Scientist: How does an antibody grip a helical surface where leucines and phenylalanines lie among lysines, arginines and acidic side chains? It has to cover the greasy parts without burying charges that lack a partner. Our target is a HEPN domain-containing protein from Acidianus.

The target sequence is: MNTSSLASEFILRSLRNLKEAREAYDDGDKYYTLIRLNECLSNISNAILALYGVYLIEGDPISSLGYLIETRDLDEKSKSLILEIQELERNINVINYFDESSLKSPSVLARDKDLGSFLEKVTKIFEIVQNIFDEFHP

The starting antibody Fv is: VH: DVKLVESGGGLVKPGGSLKLSCAASGFAFHIRWMSWVRQTPEKRLEWVAIIQHDGGEKYYSDSVKGRFTISRDNAKNTLYLQMSSLKSEDTAMYYCTRAGVGLGGYYYIDYWGQGTSVTVSS VL: DIQMTQSPASLSASVGETVTITCRASGNIRSALAWYQQKQGKSPQLLVYNANYLKDGVPSRFSGSGSGTQYSLKINSLQPEDFGSYYCQHYYSYPWTFGGGTKLEIK

In silico complex, binder last:
């Protein structure tokens, strides 16, 4: 399997995650909305890594995007995209953001306003990555 | 640049058949959902059919269900519409369209072809 | 099935005017709405998706708005190239349906 074929599989997985996140959002399931969005960003990140010939056996693909910034000659748009993915993941990953002072669960911490904004941002990121993939596959 | 070029339109008698083709270039065809939309002589736009990137899912408008078949050949970057049992109300300009991914993974039309004309007349 | 009701069916306006075209959906489409422009003799082109996202390259004098069942396309300071037909379309569910169109003509 070449890197283009691997990248396309990750892109298609991320598209399924995005649809599942929207379905969870429409159903009012805040926790699964966030889980599906995080999975979407992980698959997007693996697609980017695969385009540059990097694939992970284990580890976090989102944090591994920093490897590309340090080891490849990326243009400013690609660097900005990677940083945005990483920042957005930190905001989406409610499992990592436990509020000890209130002892609230991830479901209680999620808000509808934040979820809508996250859906919009992840959708935009997906569009950008799909366009990058199109440039690799004329 | 995204390019969608339809062909195969023409004049056909009621009850006849016609197969439309759409040659795609400038993008990764094999990961995109594709669709057909038609424009009637009255200038109404009507969705006809949509097909998943690998051909696994297909959806049709009620007006063409059972008569039209959407298909694709990813090796040739080509979308097809097989039309049969044609009626006068099928007379339209047929557009090949590419789907973009909208908010929450819903599909919208981000590019249209130039169209191919189908006239169903005795 | 969700039906789109677009108004007005035709509209006359002068260069420099501001116009608004509206679409009403028969059910909540959750901003899964696009606007297309079709100039005489050409295929439609995307202007707006997700109700208010402007496609790259579309002039900022175009704006979309709305939510739920009510949506609008606003064109500020009309230019000669803006005359033509406009269509809304929902993509929330199958079947996709279009509004009836608005023909924008020079006064």
């Amino acid at each position: 399997m070449n890197t283009s074929s691997l990248a396309s599989e990750f892109i298609l997985r991320s598209l399924r995650n995005l649809k599942e996140a929207r379905e969870a959002y429409d159903d009012g399931d805040k926790y699964y909305t966030l889980i599906r969005l995080n999975e979407c960003l992980s698959n997007i990140s693996n697609a980017i890594l695969a385009l540059y010939g990097v694939y992970l056996i284990e580890g976090d693909p989102i944090s591994s995007l920093g490897y590309l910034i340090e080891t490849r000659d990326l243009d400013e748009k690609s660097k900005s995209l990677i940083l945005e993915i990483q920042e957005l993941e930190r905001n989406i990953n409610v499992i990592n953001y436990f509020d000890e002072s209130s002892l609230k669960s991830p479901s209680v911490l999620a808000r509808d306003k934040d979820l809508g904004s996250f859906l919009e941002k992840v959708t935009k990121i997906f569009e950008i990555v799909q366009n990058i993939f199109d440039e690799f596959h004329p | 640049d995204v390019k969608l070029v339809e062909s195969g339109g023409g004049l056909v008698k009621p009850g006849g058949s016609l197969k439309l083709s759409c040659a795609a270039s400038g993008f990764a065809f094999h990961i995109r959902w594709m669709s057909w939309v038609r424009q009637t002589p009255e200038k109404r736009l009507e969705w006809v059919a949509i097909i998943q990137h690998d051909g696994g899912e297909k959806y049709y408008s009620d007006s063409v269900k059972g008569r039209f078949t959407i298909s694709r050949d990813n090796a040739k970057n080509t979308l097809y519409l097989q039309m049969s049992s044609l009626k006068s109300e099928d007379t339209a300009m047929y557009y090949c369209t590419r789907a973009g991914v909208g908010l929450g993974g819903y599909y919208y039309i981000d590019y249209w072809g130039q169209g191919t004309s189908v006239t169903v007349s005795s | 099935d969700i039906q789109m009701t677009q108004s007005p069916a035709s509209l006359s306006a002068s260069v420099g005017e501001t116009v608004t075209i509206t679409c009403r959906a028969s059910g909540n489409i959750r901003s899964a709405l696009a606007w297309y422009q079709q100039k005489q003799g050409k295929s439609p082109q995307l202007l707006v998706y997700n109700a208010n996202y402007l496609k790259d390259g579309v002039p900022s004098r175009f704006s979309g708005s709305g939510s739920g069942t009510q949506y609008s396309l606003k064109i500020n300071s009309l230019q000669p190239e803006d005359f033509g037909s406009y269509y809304c379309q929902h993509y929330y569910s199958y079947p996709w349906t279009f509004g009836g169109g608005t023909k924008l003509e020079i006064k």

Colleague: Every structure and outcome here is computed, and none is measured. Numbering runs sequentially along each chain. HC and LC mark the antibody's heavy and light chains, and unmarked residues belong to the target.

Scientist: What happens with HC Ile31Leu and HC Gly105Tyr? HC Ile31, in CDR-H1, rests against Ser8, Ile11, Leu12 and Phe133, while HC Gly105, in CDR-H3, only grazes Leu18 and Lys19.

Colleague: The modelled interface improves, and this mutant becomes the template. HC Leu31 keeps the same neighbours, while HC Tyr105 lies across Leu15, Leu18, Lys19 and Arg22. LC Arg30 also gains a salt bridge to Asp26. The ring probably helps by covering leucines and the hydrocarbon stems of basic side chains, though the mutations are not separated here.

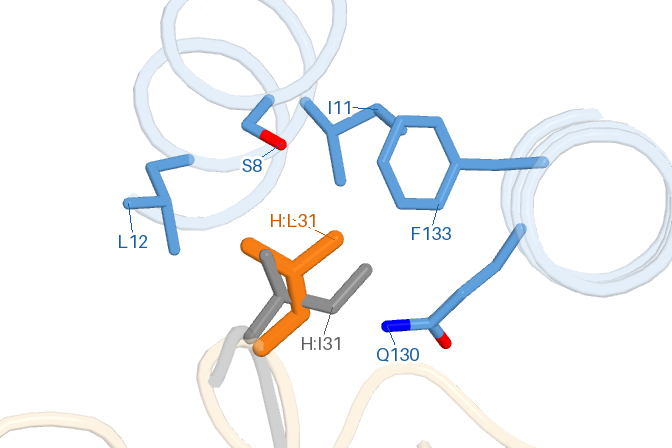
HC Ile31Leu beside Ser8, Ile11, Leu12 and Phe133, with the old side chain gray, the new one orange and target residues blue. Here and below, any dashes link polar atoms that lie close in one sampled model; the text follows the consensus of the predictions, so the two can differ.

Scientist: And HC Leu31Met with HC Gly104Arg? The leucine sits in that nonpolar patch, and the glycine's backbone hydrogen-bonds to Thr123.

Colleague: The calculation strongly disfavors the pair and finds no reliable binding pose. Arginine may not fit where glycine approaches the helix so closely, but the methionine could also be responsible.

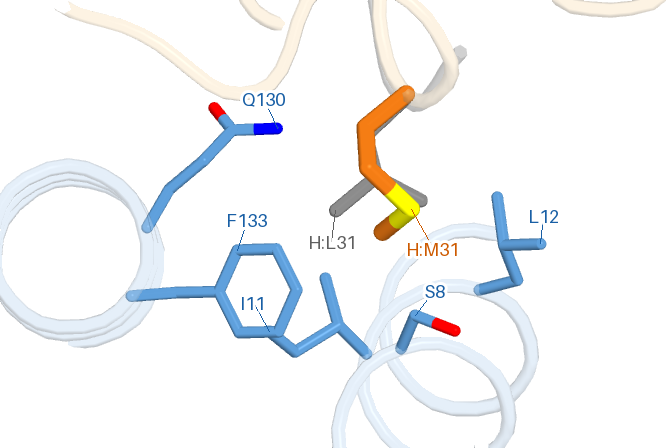
HC Leu31Met near Ser8, Ile11, Leu12 and Phe133.

Scientist: Consider HC Glu57Ala, HC Tyr106Asn and LC Tyr53Asp. HC Glu57, in CDR-H2, pairs with Lys19. HC Tyr106 leans on Arg22 and hydrogen-bonds to Asp26. LC Tyr53, in CDR-L2, hydrogen-bonds to Glu120 and lies against Lys124.

Colleague: This mutant ranks far lower. The alanine loses touch with the target, and the asparagine only brushes Arg22. The aspartate forms a salt bridge with Lys124, which apparently cannot make up for the lost ion pair and aromatic packing.

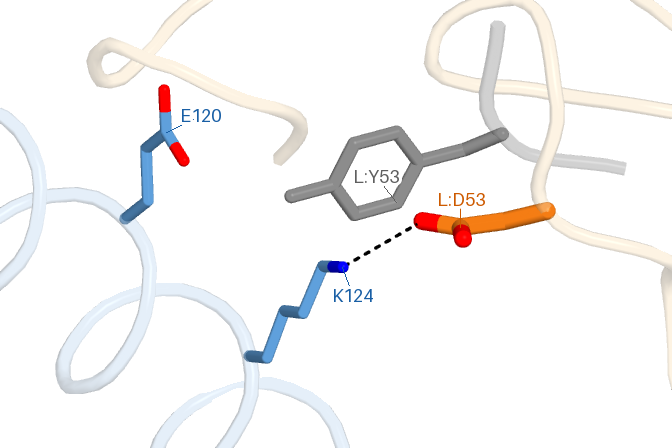
LC Tyr53Asp with Glu120 and Lys124.

Scientist: What about HC Leu31Ser, HC His53Phe and HC Tyr105Val? HC His53, in CDR-H2, touches Leu12, and the other two cover the patches around Ile11 and Leu15.

Colleague: The modelled interface deteriorates sharply, leaving no trustworthy pose. Serine and valine plausibly remove too much nonpolar surface, and the phenylalanine's own effect is hidden.

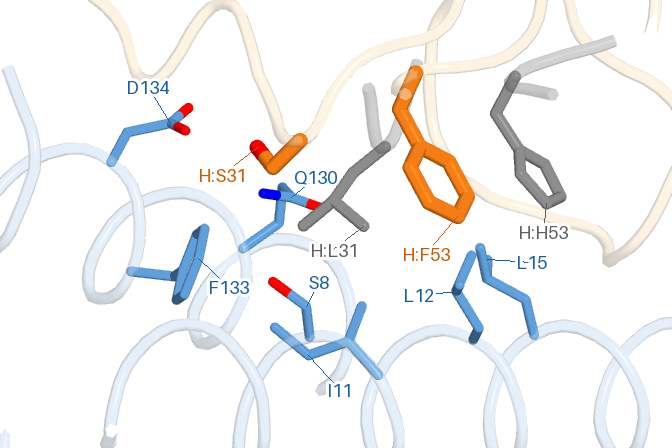
HC Leu31Ser and HC His53Phe near Ile11, Leu12, Leu15 and Phe133.

Scientist: Take HC Tyr105Leu with HC Tyr108Arg. The first tyrosine spans Leu15 to Arg22, and the second hydrogen-bonds to Glu127.

Colleague: The modelled interaction gets weaker. HC Arg108 makes a salt bridge with Glu127, but HC Leu105 packs only against Leu18. The links from LC Arg30 to Asp26 and LC Tyr49 to Glu127 also disappear. Lost coverage seems to outweigh the new charge pair.

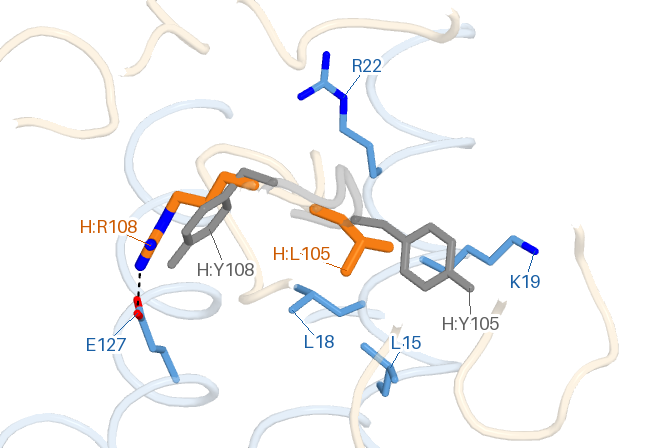
HC Tyr105Leu and HC Tyr108Arg with Leu15, Leu18, Lys19, Arg22 and Glu127.

Scientist: Suppose the only mutation is HC Tyr105Phe, taking the hydroxyl off the ring that covers Leu15, Leu18, Lys19 and Arg22.

Colleague: That ranks lower. Phenylalanine keeps Lys19 and Arg22 but loses both leucines. The hydroxyl may help position the ring, although no hydrogen bond from it to the target is evident.

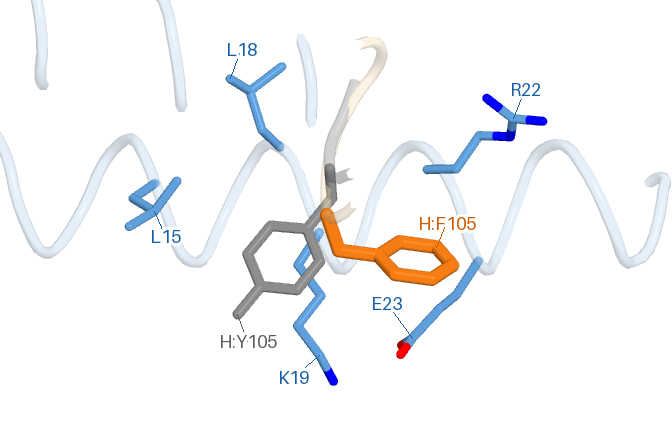
HC Tyr105Phe beside Leu15, Leu18, Lys19 and Arg22.

Scientist: How about HC Leu103Phe? In the template, this CDR-H3 residue hydrogen-bonds to Arg22 through its backbone.

Colleague: The ranking is essentially unchanged, so the template stays. The ring settles against Gly116, Leu119 and Glu120, and the Arg22 bond goes, perhaps an even trade.

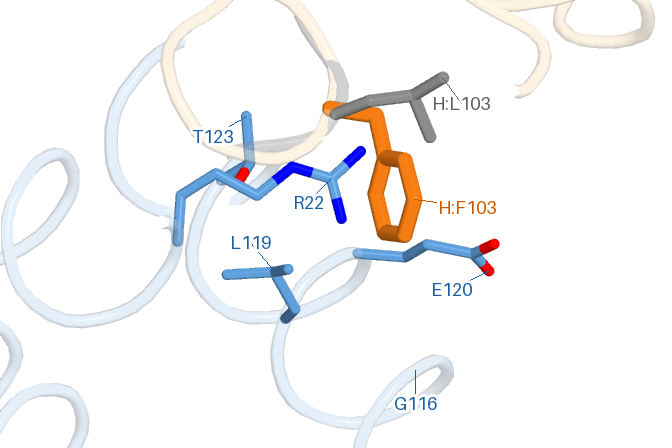
HC Leu103Phe among Arg22, Gly116, Leu119 and Glu120.

Scientist: What of HC His30Thr, HC Gly102His and HC Tyr106Arg? HC His30 hydrogen-bonds to Ser8, HC Gly102 skims Thr123, and HC Tyr106 engages Arg22 and Asp26.

Colleague: They are heavily disfavored by the calculation, which cannot place the antibody with confidence. The new arginine might be repelled by Arg22, or the histidine might crowd Thr123. Neither idea is tested alone.

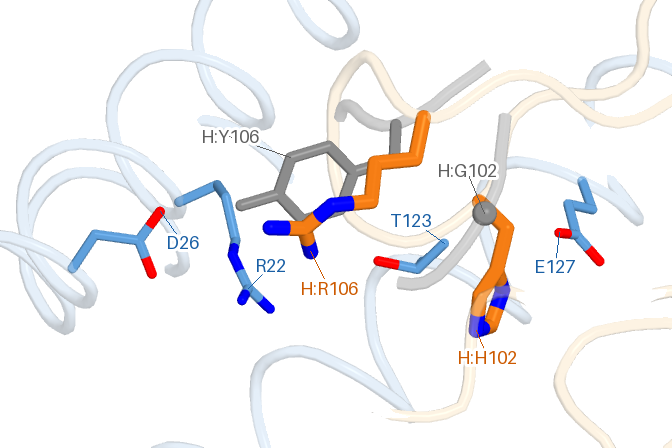
HC Tyr106Arg and HC Gly102His with Arg22, Asp26, Thr123 and Glu127.

Scientist: And HC His30Arg, HC Leu103Asn and LC Tyr49Glu? The old residues hydrogen-bond to Ser8, Arg22 and Glu127 respectively, with LC Tyr49 reaching out from the framework.

Colleague: The modelled interaction gets stronger, and all three enter the template. HC Arg30 keeps the Ser8 bond, and HC Asn103 keeps the backbone bond to Arg22. LC Glu49 forms a salt bridge with Lys124, though it sits near the similarly charged Glu127. HC Val101 gains a backbone bond to Glu127 but leaves Leu15. The salt bridge is a plausible contributor among several.

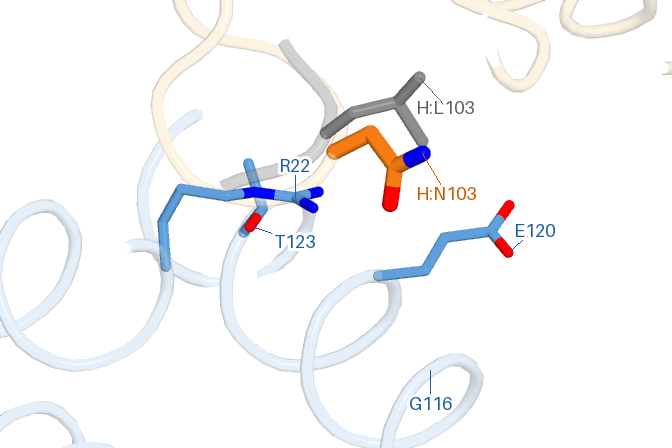
HC Leu103Asn near Arg22, Gly116, Glu120 and Thr123.

Scientist: Now take HC Arg98Glu, HC Tyr106Gly and HC Tyr108Phe, all in CDR-H3. The arginine pairs with Asp134, while the tyrosines pack against and hydrogen-bond to Arg22 and Glu127 respectively.

Colleague: This mutant ranks much lower and has no dependable pose. An acid facing Asp134, a missing ring and a missing hydroxyl could each do harm.

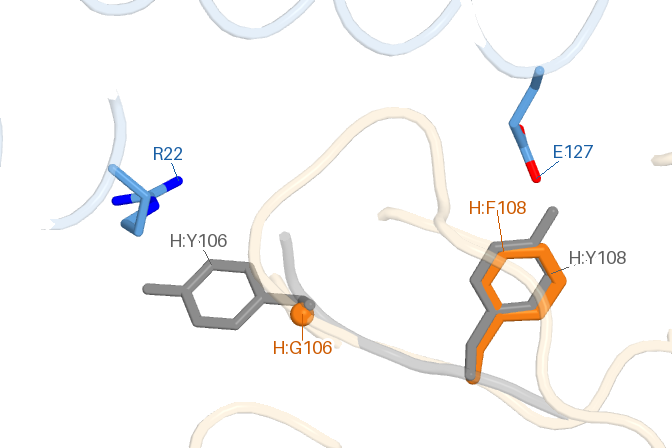
HC Tyr106Gly and HC Tyr108Phe overlaid on the template's pose, with Arg22 and Glu127.

Scientist: What does LC Ala32Val do? That CDR-L1 alanine has no lasting contact with the target.

Colleague: The calculation favors it, so it joins the template. Valine makes no steady contact either. HC Asn103 adds a hydrogen bond to Arg22, while HC Glu57 loses Lys19. The valine may brace CDR-H3, but the contacts do not establish a cause.

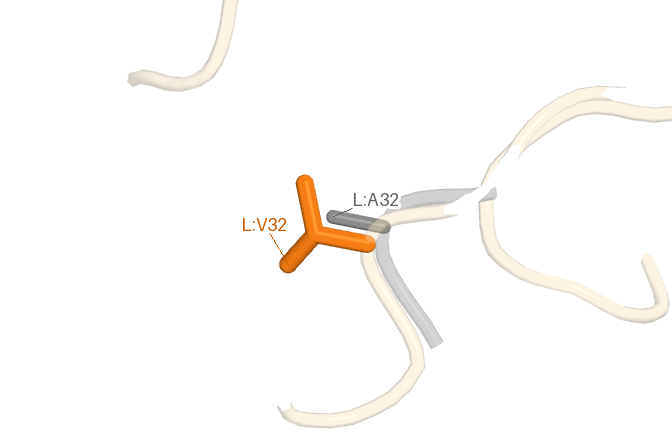
LC Ala32Val, with no target residue near enough to draw.

Scientist: Consider HC Arg32Val, HC Tyr106Phe and LC Tyr53Arg. HC Arg32 lies on Gln130, hydrogen-bonds to Asn131 and pairs with Asp134. The tyrosines rest on Arg22 and Lys124 respectively.

Colleague: The modelled interface deteriorates badly, and no convincing pose emerges. Valine cannot reproduce that polar network, and an arginine beside Lys124 may be repelled. The blame cannot be apportioned.

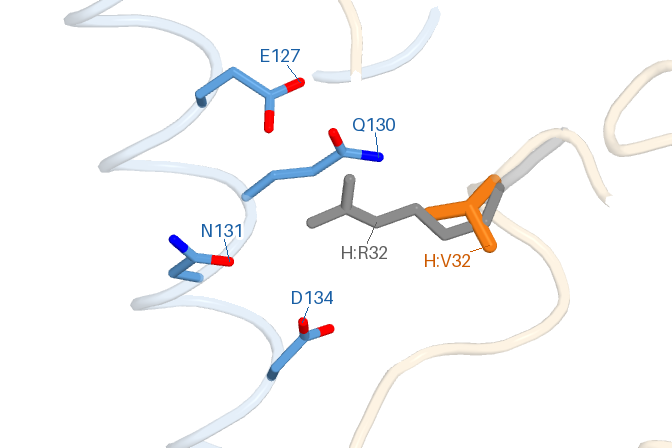
HC Arg32Val overlaid on the template's pose, with Gln130, Asn131 and Asp134.

Scientist: What if LC Glu49Tyr alone restores the original residue in place of the glutamate that pairs with Lys124?

Colleague: The modelled interaction gets weaker, so glutamate stays. Tyrosine hydrogen-bonds to both Lys124 and Glu127, while LC Tyr53 shifts from Lys124 to Glu120. This isolates a preference for glutamate, probably because of the ion pair.

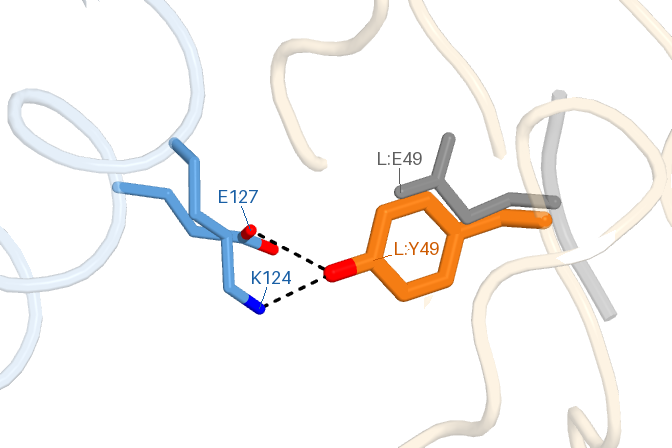
LC Glu49Tyr with Lys124 and Glu127.

Scientist: How do LC Arg30Gly and LC Tyr53His fare? The CDR-L1 arginine pairs with Asp26 but lies near the positive Arg22, and the tyrosine rests on Lys124.

Colleague: They rank about level with the template and are not kept. Glycine leaves the interface, histidine just grazes Glu120, and LC Glu49 loses its salt bridge. Relief of repulsion from Arg22 may offset those losses.

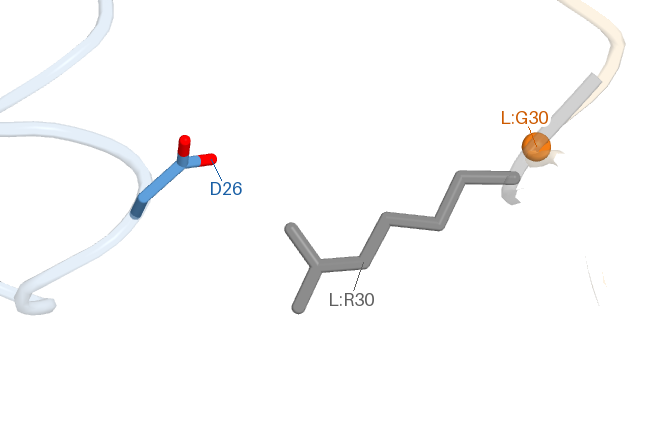
LC Arg30Gly near Asp26.

Scientist: And LC Arg30Gly with HC Ala99Leu and HC Tyr107Phe? The arginine still faces Asp26 and Arg22. In CDR-H3, HC Ala99 has no steady target contact, and HC Tyr107 only brushes Leu15.

Colleague: This mutant ranks higher and becomes the template. None of the new residues touches the target consistently, yet HC Val101 now packs against Leu15 and Thr123, and HC Glu57 regains Lys19. A better-seated CDR-H3 could explain it, but no single mutation can take the credit.

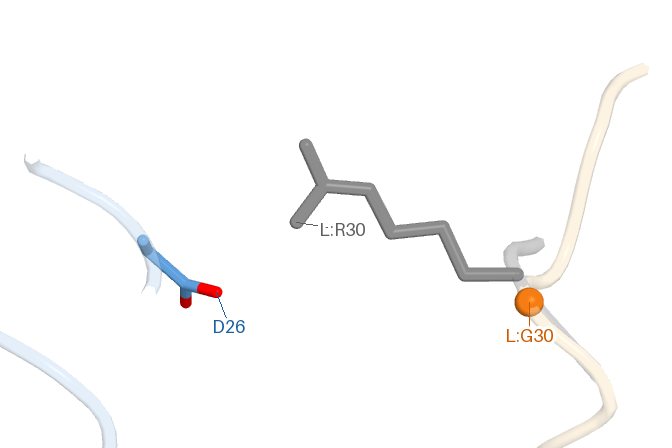
LC Arg30Gly and its position relative to Asp26.

Scientist: Which design comes out best overall?

Colleague: That one, which ranks far above the start and has a confidently predicted interface. It carries HC His30Arg, HC Ile31Leu, HC Ala99Leu, HC Leu103Asn, HC Gly105Tyr and HC Tyr107Phe, plus LC Arg30Gly, LC Ala32Val and LC Tyr49Glu.

Its sequence is: VH: DVKLVESGGGLVKPGGSLKLSCAASGFAFRLRWMSWVRQTPEKRLEWVAIIQHDGGEKYYSDSVKGRFTISRDNAKNTLYLQMSSLKSEDTAMYYCTRLGVGNGYYFYIDYWGQGTSVTVSS VL: DIQMTQSPASLSASVGETVTITCRASGNIGSVLAWYQQKQGKSPQLLVENANYLKDGVPSRFSGSGSGTQYSLKINSLQPEDFGSYYCQHYYSYPWTFGGGTKLEIK

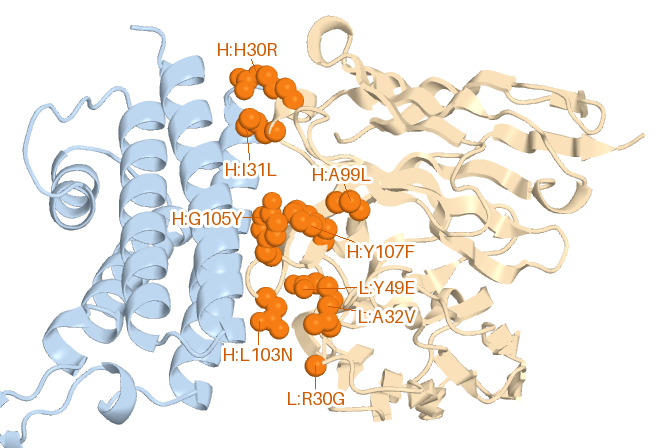
The whole final complex, with the target pale blue, the antibody pale orange and side chains that differ from the start as orange spheres.

Scientist: So what does this target want from a binder?

Colleague: The predictions favor nonpolar cover flanked by matched charges. The clearest preferences are tyrosine at HC 105, across Leu15, Leu18, Lys19 and Arg22, glutamate at LC 49 facing Lys124, and valine over alanine at LC 32, behind the interface.

The best model also places aliphatic HC Leu31 against Ile11, Leu12 and Phe133, and HC Val101 against Leu15 and Phe126. HC Arg32 and HC Arg98 meet Asp134, while HC Tyr106 and HC Tyr108 lie on Arg22 and Glu127. HC 103 tolerates varied side chains.

The predictions argue against trimming HC Tyr105. More tentatively, since these mutations only come in groups, they argue against replacing HC Tyr106, enlarging HC Gly102 or HC Gly104, and removing the arginines that face Asp134.